The starting design is a nanobody modelled against a bacterial cupin type-2 domain-containing protein, which it meets with all three CDR loops and part of its framework. All structures and outcomes described here come from computation, not measurement.

Target: MATALLCAGAGCARDSVLERASLGTHAVAGGKAVTRVEVQRLTLPPGFKAGPHTHPGPVVCYVTEGRILFQVKGQPARYYTAGQTIFEPASTPIERFDNDSSSAPATFIATYLLGDQDTELLHRLQ

Starting design: QVQLVESGGGLVQPGRSLRLSCAASGYIYDDDFMAWYRQAPGKQRELVASIKSEDNTYYADSVKGRFTISRDNGKNTVYLQMNSLKPEDTAVYYCNVILLNYWGQGTQVTVSS

Co-folded model of the target and the binder:
């Protein structure tokens, strides 16, 4: 009899080894002609602030450790923690991408969707 | 464009010291976050230490108390003083300007008896 372990192992509402959970769906306004995908693991020290910036293509960031304070210019800032995704739209001013912890790093996987003409991963806004 | 050249790696016995240097060419702000990362064989690259200013430094728990990061903005250079080295510190060490995401080729540190 393994009913309690099956429930704990697969979650109480699950009956299979394959589980799906959406982490978000994001429109790419106007589309993007993607010819390369660059994937990086980034660790930000405590107190890191990216400052205002844009990306030439969309970026999807999956947070693996710590938390990120993320803000698109003109929108409210929001915290993202491990297991959550952040979407940075192409050519859109990002006001904050910060690790405001005083002591802990934050780690995430950044997936950059880039076209042939995209030579830089981000552009600082002065 | 920024170029980063790491140096100072080598083979040392446990308990010894090394000093890594990272010479940067190109434009870097005095208060950019500079960092040392390392990558051991079969492992992912990890943050070791970072510095924004003399009063704003960070160290991973595995190196705290043994490693010291410093920067000389006049020489456009970042240093990592590594004391009491352990076999677990064996890795390729990379210097990085976090916001700019430029990487050098790294410098090998091997700690072996």
């Amino acid at each position: 009899m393994a009913t309690a372990l099956l429930c704990a192992g697969a979650g109480c509402a699950r009956d299979s080894v394959l589980e799906r959970a959406s982490l978000g769906t994001h429109a790419v306004a106007g589309g993007k002609a993607v010819t390369r995908v660059e994937v990086q693991r980034l660790t930000l020290p405590p107190g890191f602030k990216a400052g205002p910036h844009t990306h030439p293509g969309p970026v999807v960031c999956y947070v693996t450790e710590g938390r990120i304070l993320f803000q698109v210019k003109g929108q409210p800032a929001r915290y993202y923690t491990a297991g959550q995704t952040i979407f940075e739209p192409a050519s859109t001013p990002i006001e904050r991408f910060d690790n405001d912890s005083s002591s802990a790093p934050a780690t995430f996987i950044a997936t950059y969707l880039l076209g042939d003409q995209d030579t830089e991963l981000l552009h600082r806004l002065q | 464009q920024v170029q980063l050249v790491e140096s100072g790696g080598g083979l040392v016995q446990p308990g010894r010291s090394l000093r890594l240097s990272c010479a940067a060419s190109g434009y870097i702000y005095d208060d950019d976050f500079m960092a040392w990362y390392r990558q051991a064989p079969g492992k992912q690259r990890e943050l070791v230490a970072s510095i924004k200013s003399e009063d704003n430094t960070y160290y991973a728990d595995s190196v705290k108390g043994r490693f010291t990061i410093s920067r000389d903005n006049g020489k456009n250079t970042v240093y990592l003083q590594m004391n009491s080295l352990k076999p677990e510190d064996t890795a390729v060490y990379y210097c990085n300007v976090i916001l700019l995401n430029y990487w050098g080729q790294g410098t090998q540190v091997t700690v072996s008896s």

Residues are numbered sequentially along each chain, not by an antibody scheme. Binder F33, L47, S50, Y58 and I98 gather around target P45, with F33 and I98 also touching target F48. Binder Y29, L99 and L100 lie against target R124, which forms a salt bridge with binder D32. From the framework, Y37 hydrogen-bonds to the backbone of target T43, and Q44 meets target R41.

## Variant 1: positions 29, 99 and 100

Y29->R in CDR1, with L99->F and L100->W in CDR3, is favored by the calculation and carried forward. Where L99 touched target A50 and R124, F99 meets target F48, A50, H53, F97 and L122. W100 keeps target R124 and adds H53, L122 and H123. Broader aromatic packing plausibly outweighs placing positive R29 beside target R124, although no change is isolated.

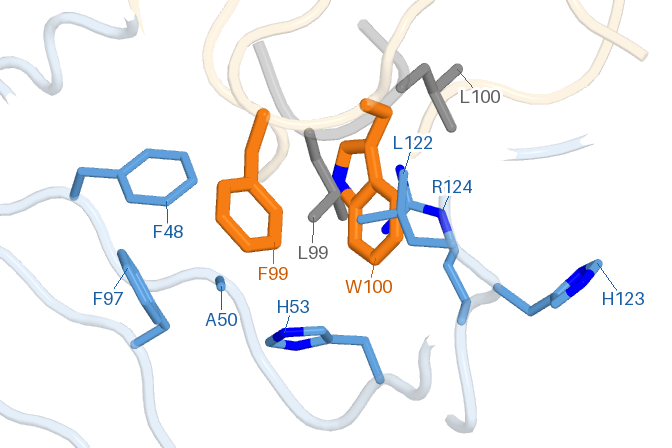
L99->F and L100->W near target F48, H53, L122 and R124, with old side chains gray, new ones orange and target residues blue. Here and below, any dashes link polar atoms that lie close in one sampled model; the text follows the consensus of the predictions, so the two can differ.

## Variant 2: position 101

With N101->G in CDR3, the modelled interface improves, giving a new best design so far. Asparagine hydrogen-bonded to target Q40 and touched L121, whereas glycine has no lasting contact. The contacts do not explain the gain.

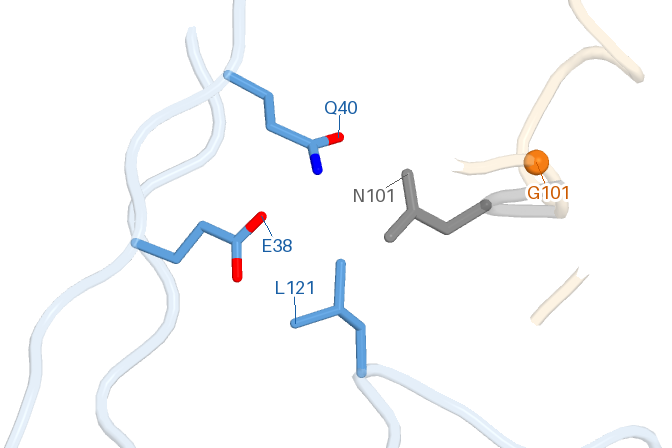
N101->G beside target E38, Q40 and L121.

## Variant 3: positions 32, 99, 100 and 102

The calculation strongly disfavors D32->S, F99->L, W100->N and Y102->N together. The salt bridge to target R124 disappears, as do the tryptophan's packing and the tyrosine's hydrogen bond to the backbone of target T119. L99 retains only target F48 and A50. Any of these losses could contribute.

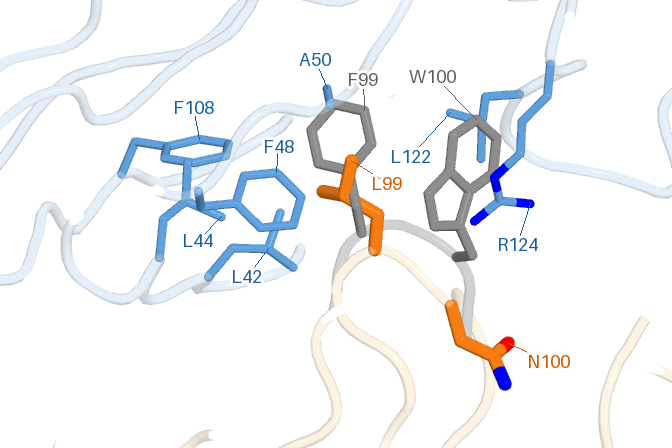
F99->L and W100->N among target F48, A50, L122 and R124.

## Variant 4: positions 32, 50 and 102

After D32->N, S50->I and Y102->S, the modelled interface deteriorates sharply. Neutral N32 only grazes target R124, and S102 loses the bond to target T119. In CDR2, I50 still touches target P45, but framework contacts with target R41, T43 and P45 are lost, suggesting that the nanobody sits less snugly.

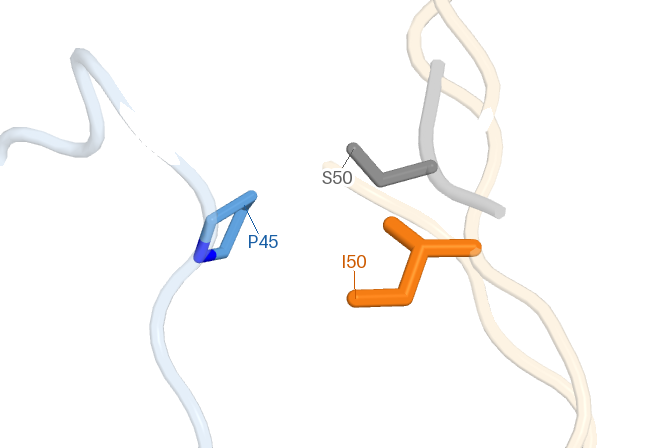
S50->I next to target P45.

## Variant 5: position 29

R29->K leaves the modelled interface essentially unchanged, and arginine stays. Lysine keeps a positive charge near target R124 but no longer rests against it, so that packing appears to matter little.

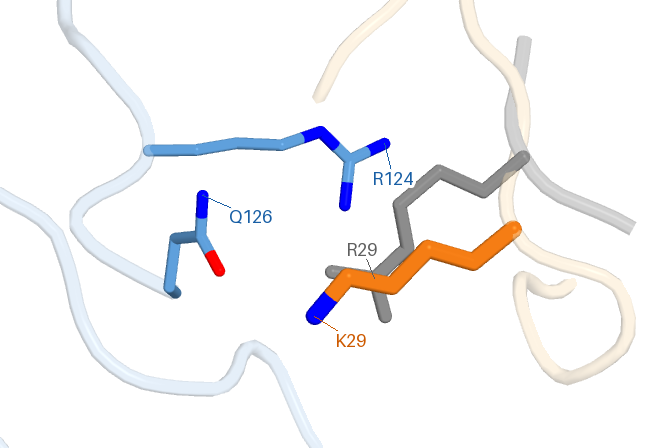
R29->K near target R124 and Q126.

## Variant 6: positions 32, 33, 98 and 99

Combining D32->Y, F33->R, I98->V and F99->L is heavily disfavored. The replaced residues supplied the salt bridge to target R124 and much of the packing around target P45 and F48. The variant cannot be placed reliably, so its new contacts are unknown.

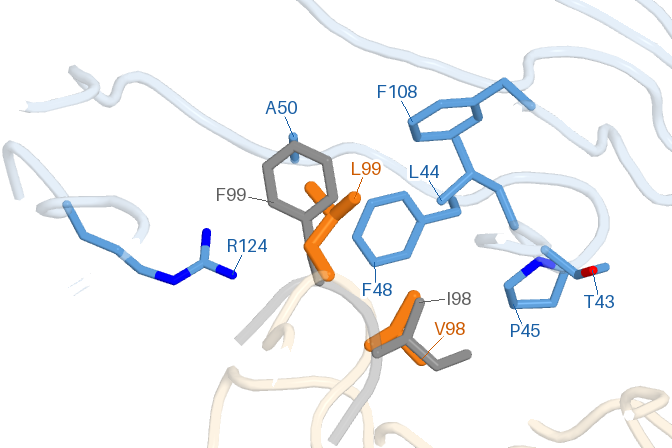
F99->L and I98->V with target L44, P45, F48 and A50.

## Variant 7: positions 33, 34, 54 and 56

The modelled interface improves with F33->H and M34->L in CDR1 and E54->D and N56->L in CDR2, and all four are kept. H33 holds target F48 but releases P45, while L56 gains a faint touch on target G47. Positions 34 and 54 have no stable contact before or after, and binder W100 loses target H123. Nothing here clearly accounts for the improvement.

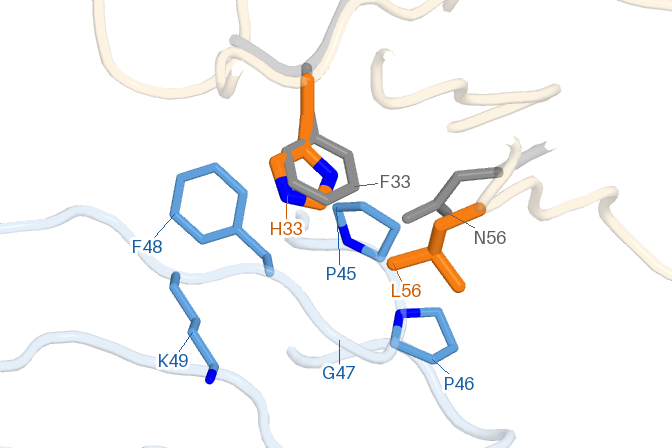
F33->H and N56->L along target P45, G47 and F48.

## Variant 8: positions 32, 33, 56 and 99

D32->N, H33->R, L56->F and F99->L bring a large deterioration. R33 adds target P45 and a hydrogen bond to the backbone of target P46, which F56 brushes. These gains apparently cannot offset losing the salt bridge, the contacts of F99 with target H53 and F97, and that of binder Y58 with target P105.

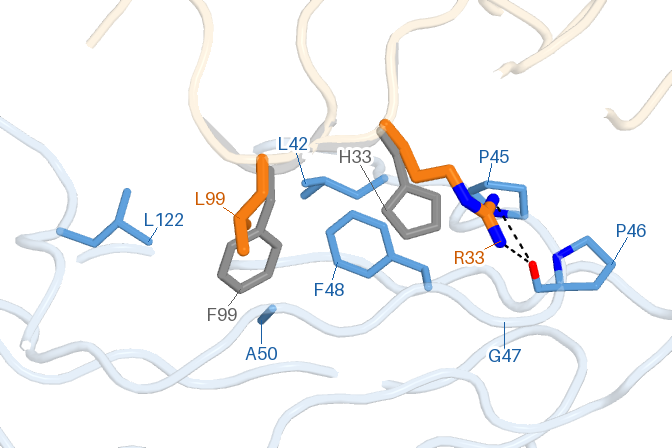
F99->L and H33->R near target P45, P46, F48 and L122.

## Variant 9: positions 29, 33, 52 and 100

The set R29->Y, H33->F, K52->P and W100->F is disfavored by the calculation. Y29 touches target R124 without charge repulsion, F33 adds target P45 and G47, and position 52 remains out of steady contact. F100 trades target H53 for A50. Its smaller ring may be the cost, though proline could also strain CDR2.

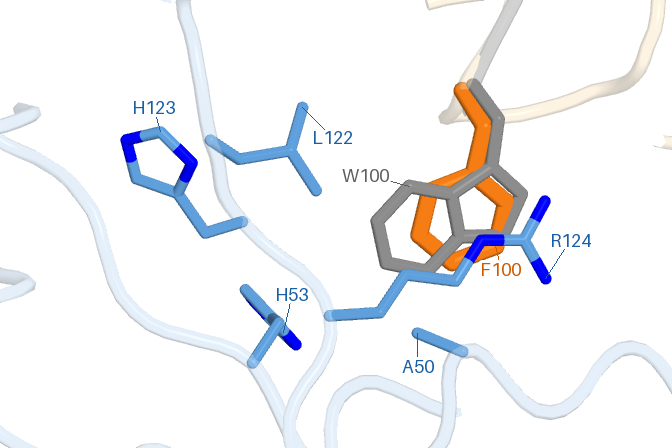
W100->F among target A50, H53, L122 and R124.

## Variant 10: positions 29, 32 and 99

With R29->L, D32->G and F99->L, the design is strongly disfavored. No dependable pose emerges. Removing both the acidic partner of target R124 and the ring that reaches target H53 and F97 is a likely cause.

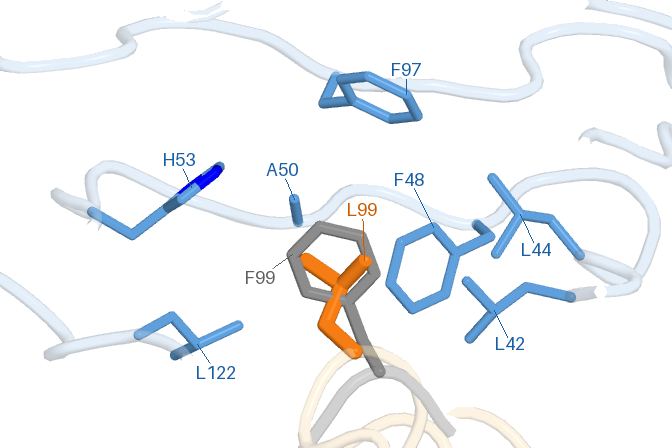
F99->L beside target F48, H53, F97 and L122.

## Variant 11: positions 54, 98 and 99

The modelled interface deteriorates greatly under D54->E, I98->F and F99->L. Position 54 still has no steady partner, F98 loses target P45, and L99 loses target H53 and F97. Binder W100 also leaves target H53 and L122, hinting that these CDR3 neighbours pack as a unit. A new backbone hydrogen bond from G101 to target Q40 does not compensate.

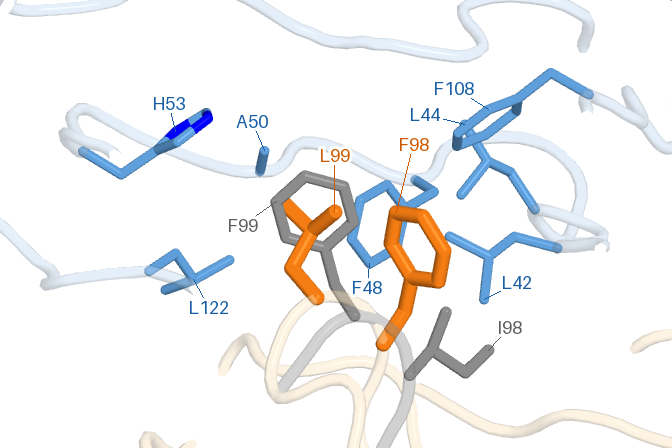
F99->L and I98->F among target F48, A50, H53 and L122.

## Variant 12: positions 29, 53 and 100

The calculation disfavors R29->Y, S53->N and W100->L. Y29 stays against target R124, and position 53 has no lasting contact either way. L100 keeps target L122 and R124 but misses H53. As in variant 9, this suggests that tryptophan's reach matters, although both variants also carry Y29.

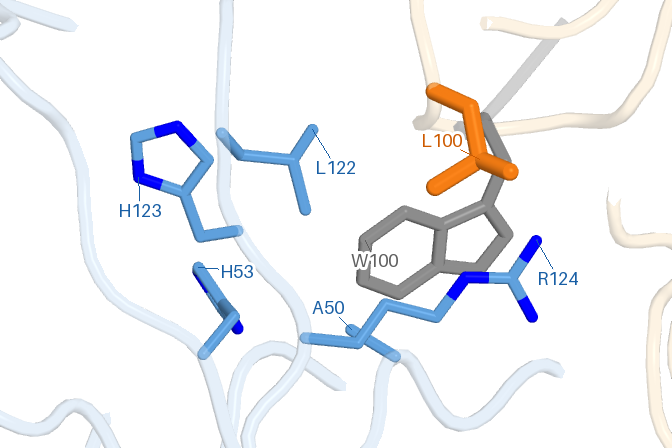
W100->L near target H53, L122 and R124.

## Variant 13: positions 29, 56 and 102

R29->H, L56->Y and Y102->R make no appreciable difference and are not adopted. H29 replaces a like-charge pairing with a hydrogen bond to target R124, Y56 bonds to the backbone of target P46, and position 102 remains marginal. The new bonds may gain little because water competes for such groups.

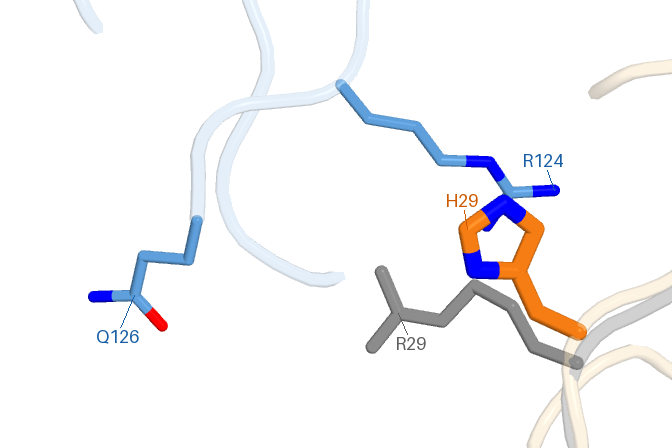
R29->H beside target R124 and Q126.

## Variant 14: position 98

I98->E alone is strongly disfavored. Isoleucine lay against target P45 and F48, whereas the glutamate variant finds no reliable placement. Burying a carboxylate against these nonpolar rings probably costs hydration without supplying a countercharge.

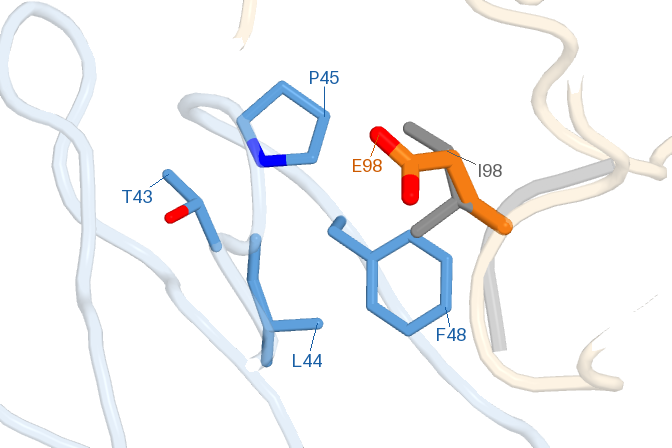
I98->E with target L44, P45 and F48.

## Variant 15: positions 33, 98 and 102

Together, H33->V, I98->V and Y102->S are favored and become part of the best design so far. V33 keeps target F48, V98 adds target L44 to P45 and F48, and S102 gives up only glancing contacts. Binder L47 gains target P105, while binder Y58 loses target P45. Smaller side chains may allow closer seating, but their separate contributions are unresolved.

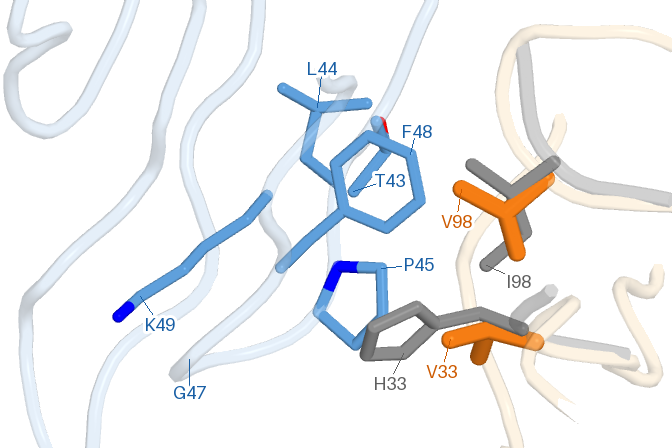
I98->V and H33->V near target L44, P45 and F48.

## Variant 16: positions 98, 99 and 100

V98->M, F99->W and W100->E make the modelled interface deteriorate severely. The nanobody shifts, with M98 leaving target L44, P45 and F48, W99 missing target F97, and E100 holding no stable contact. Binder K52 also approaches the like charge of target K49. Extra bulk and lost packing may both contribute.

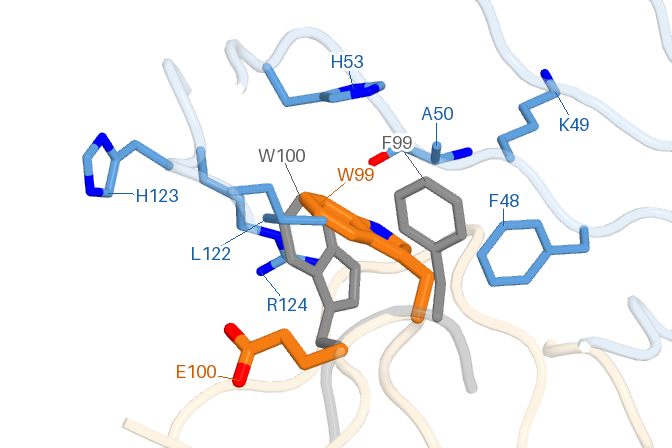
F99->W and W100->E among target F48, H53, L122 and R124.

## Variant 17: positions 29, 99 and 100

The calculation heavily disfavors R29->S, F99->I and W100->F. S29 scarcely reaches target R124, I99 touches only target L44 and F48, and F100 exchanges target H53 for A50. Like leucine, isoleucine seems unable to span the surface covered by F99, despite being hydrophobic.

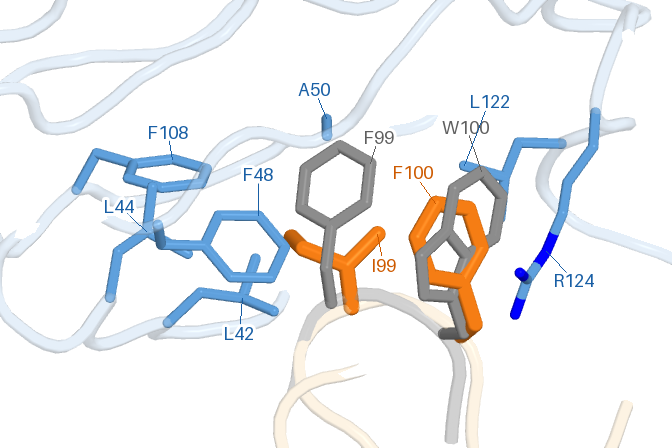
F99->I and W100->F near target L44, F48, A50 and L122.

## Variant 18: position 33

V33->F is neither favored nor disfavored, so valine remains. The ring adds target P45 and G47 to the existing F48 contact, yet the extra coverage brings no evident benefit. This position appears tolerant of size.

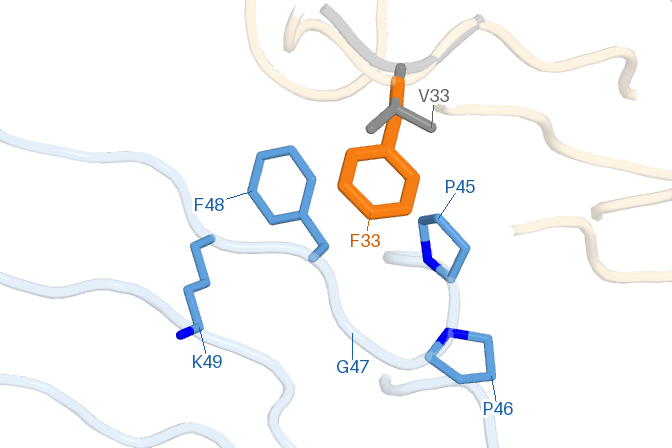
V33->F along target P45, G47 and F48.

## Variant 19: position 100

With W100->E alone, the modelled interface deteriorates sharply. Glutamate forms a salt bridge with target R124 but abandons target H53 and L122, and binder D32 loses its own bridge to that arginine. The design seems merely to swap one ion pair for another while sacrificing the tryptophan's packing.

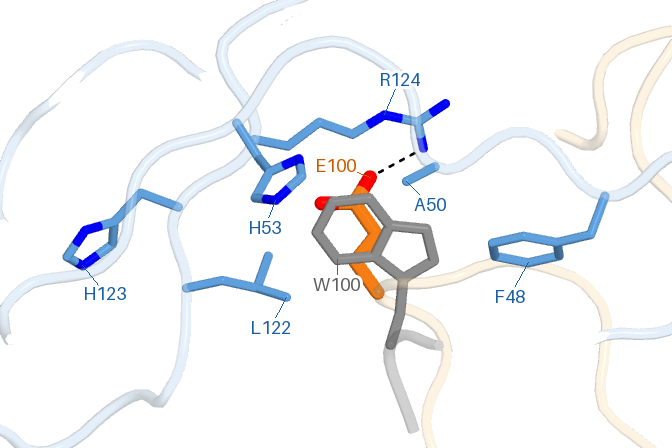
W100->E beside target H53, L122 and R124.

## The final design and the target's preferences

Variant 15 is the best design overall, strongly favored over the start and with a confidently predicted interface. It carries Y29->R, F33->V, M34->L, E54->D, N56->L, I98->V, L99->F, L100->W, N101->G and Y102->S.

Final design: QVQLVESGGGLVQPGRSLRLSCAASGYIRDDDVLAWYRQAPGKQRELVASIKSDDLTYYADSVKGRFTISRDNGKNTVYLQMNSLKPEDTAVYYCNVVFWGSWGQGTQVTVSS

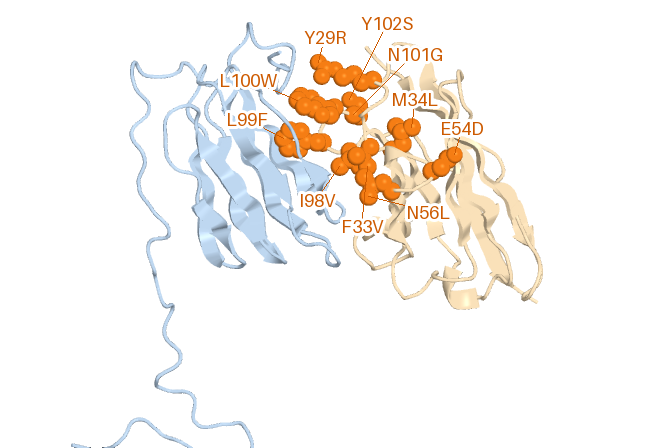
The final complex, with the target pale blue, the binder pale orange and side chains that differ from the start as orange spheres.

The predictions favor a hydrophobic stretch in CDR3: a compact aliphatic residue at 98 against target L44, P45 and F48; phenylalanine at 99 spanning target F48, A50, H53, F97 and L122; and tryptophan at 100 across target H53, L122 and R124. Glycine is preferred to asparagine at 101. They also favor keeping binder D32 paired with target R124. Every variant replacing D32 or F99 fares far worse, though always alongside other changes.

Binder Y37, Q44, R45, L47, S50 and Y58 support this core along target R41, T43, P45, P46 and P105, and are mostly untested. Binder positions 29, 33, 56 and 102 allow more variety, and extra contacts there need not help. For predicted binding, the changes to avoid are glutamate at 98 or 100 and, on less direct evidence, greater bulk at 98, an aliphatic residue at 99, a smaller side chain at 100 and loss of the acid at 32.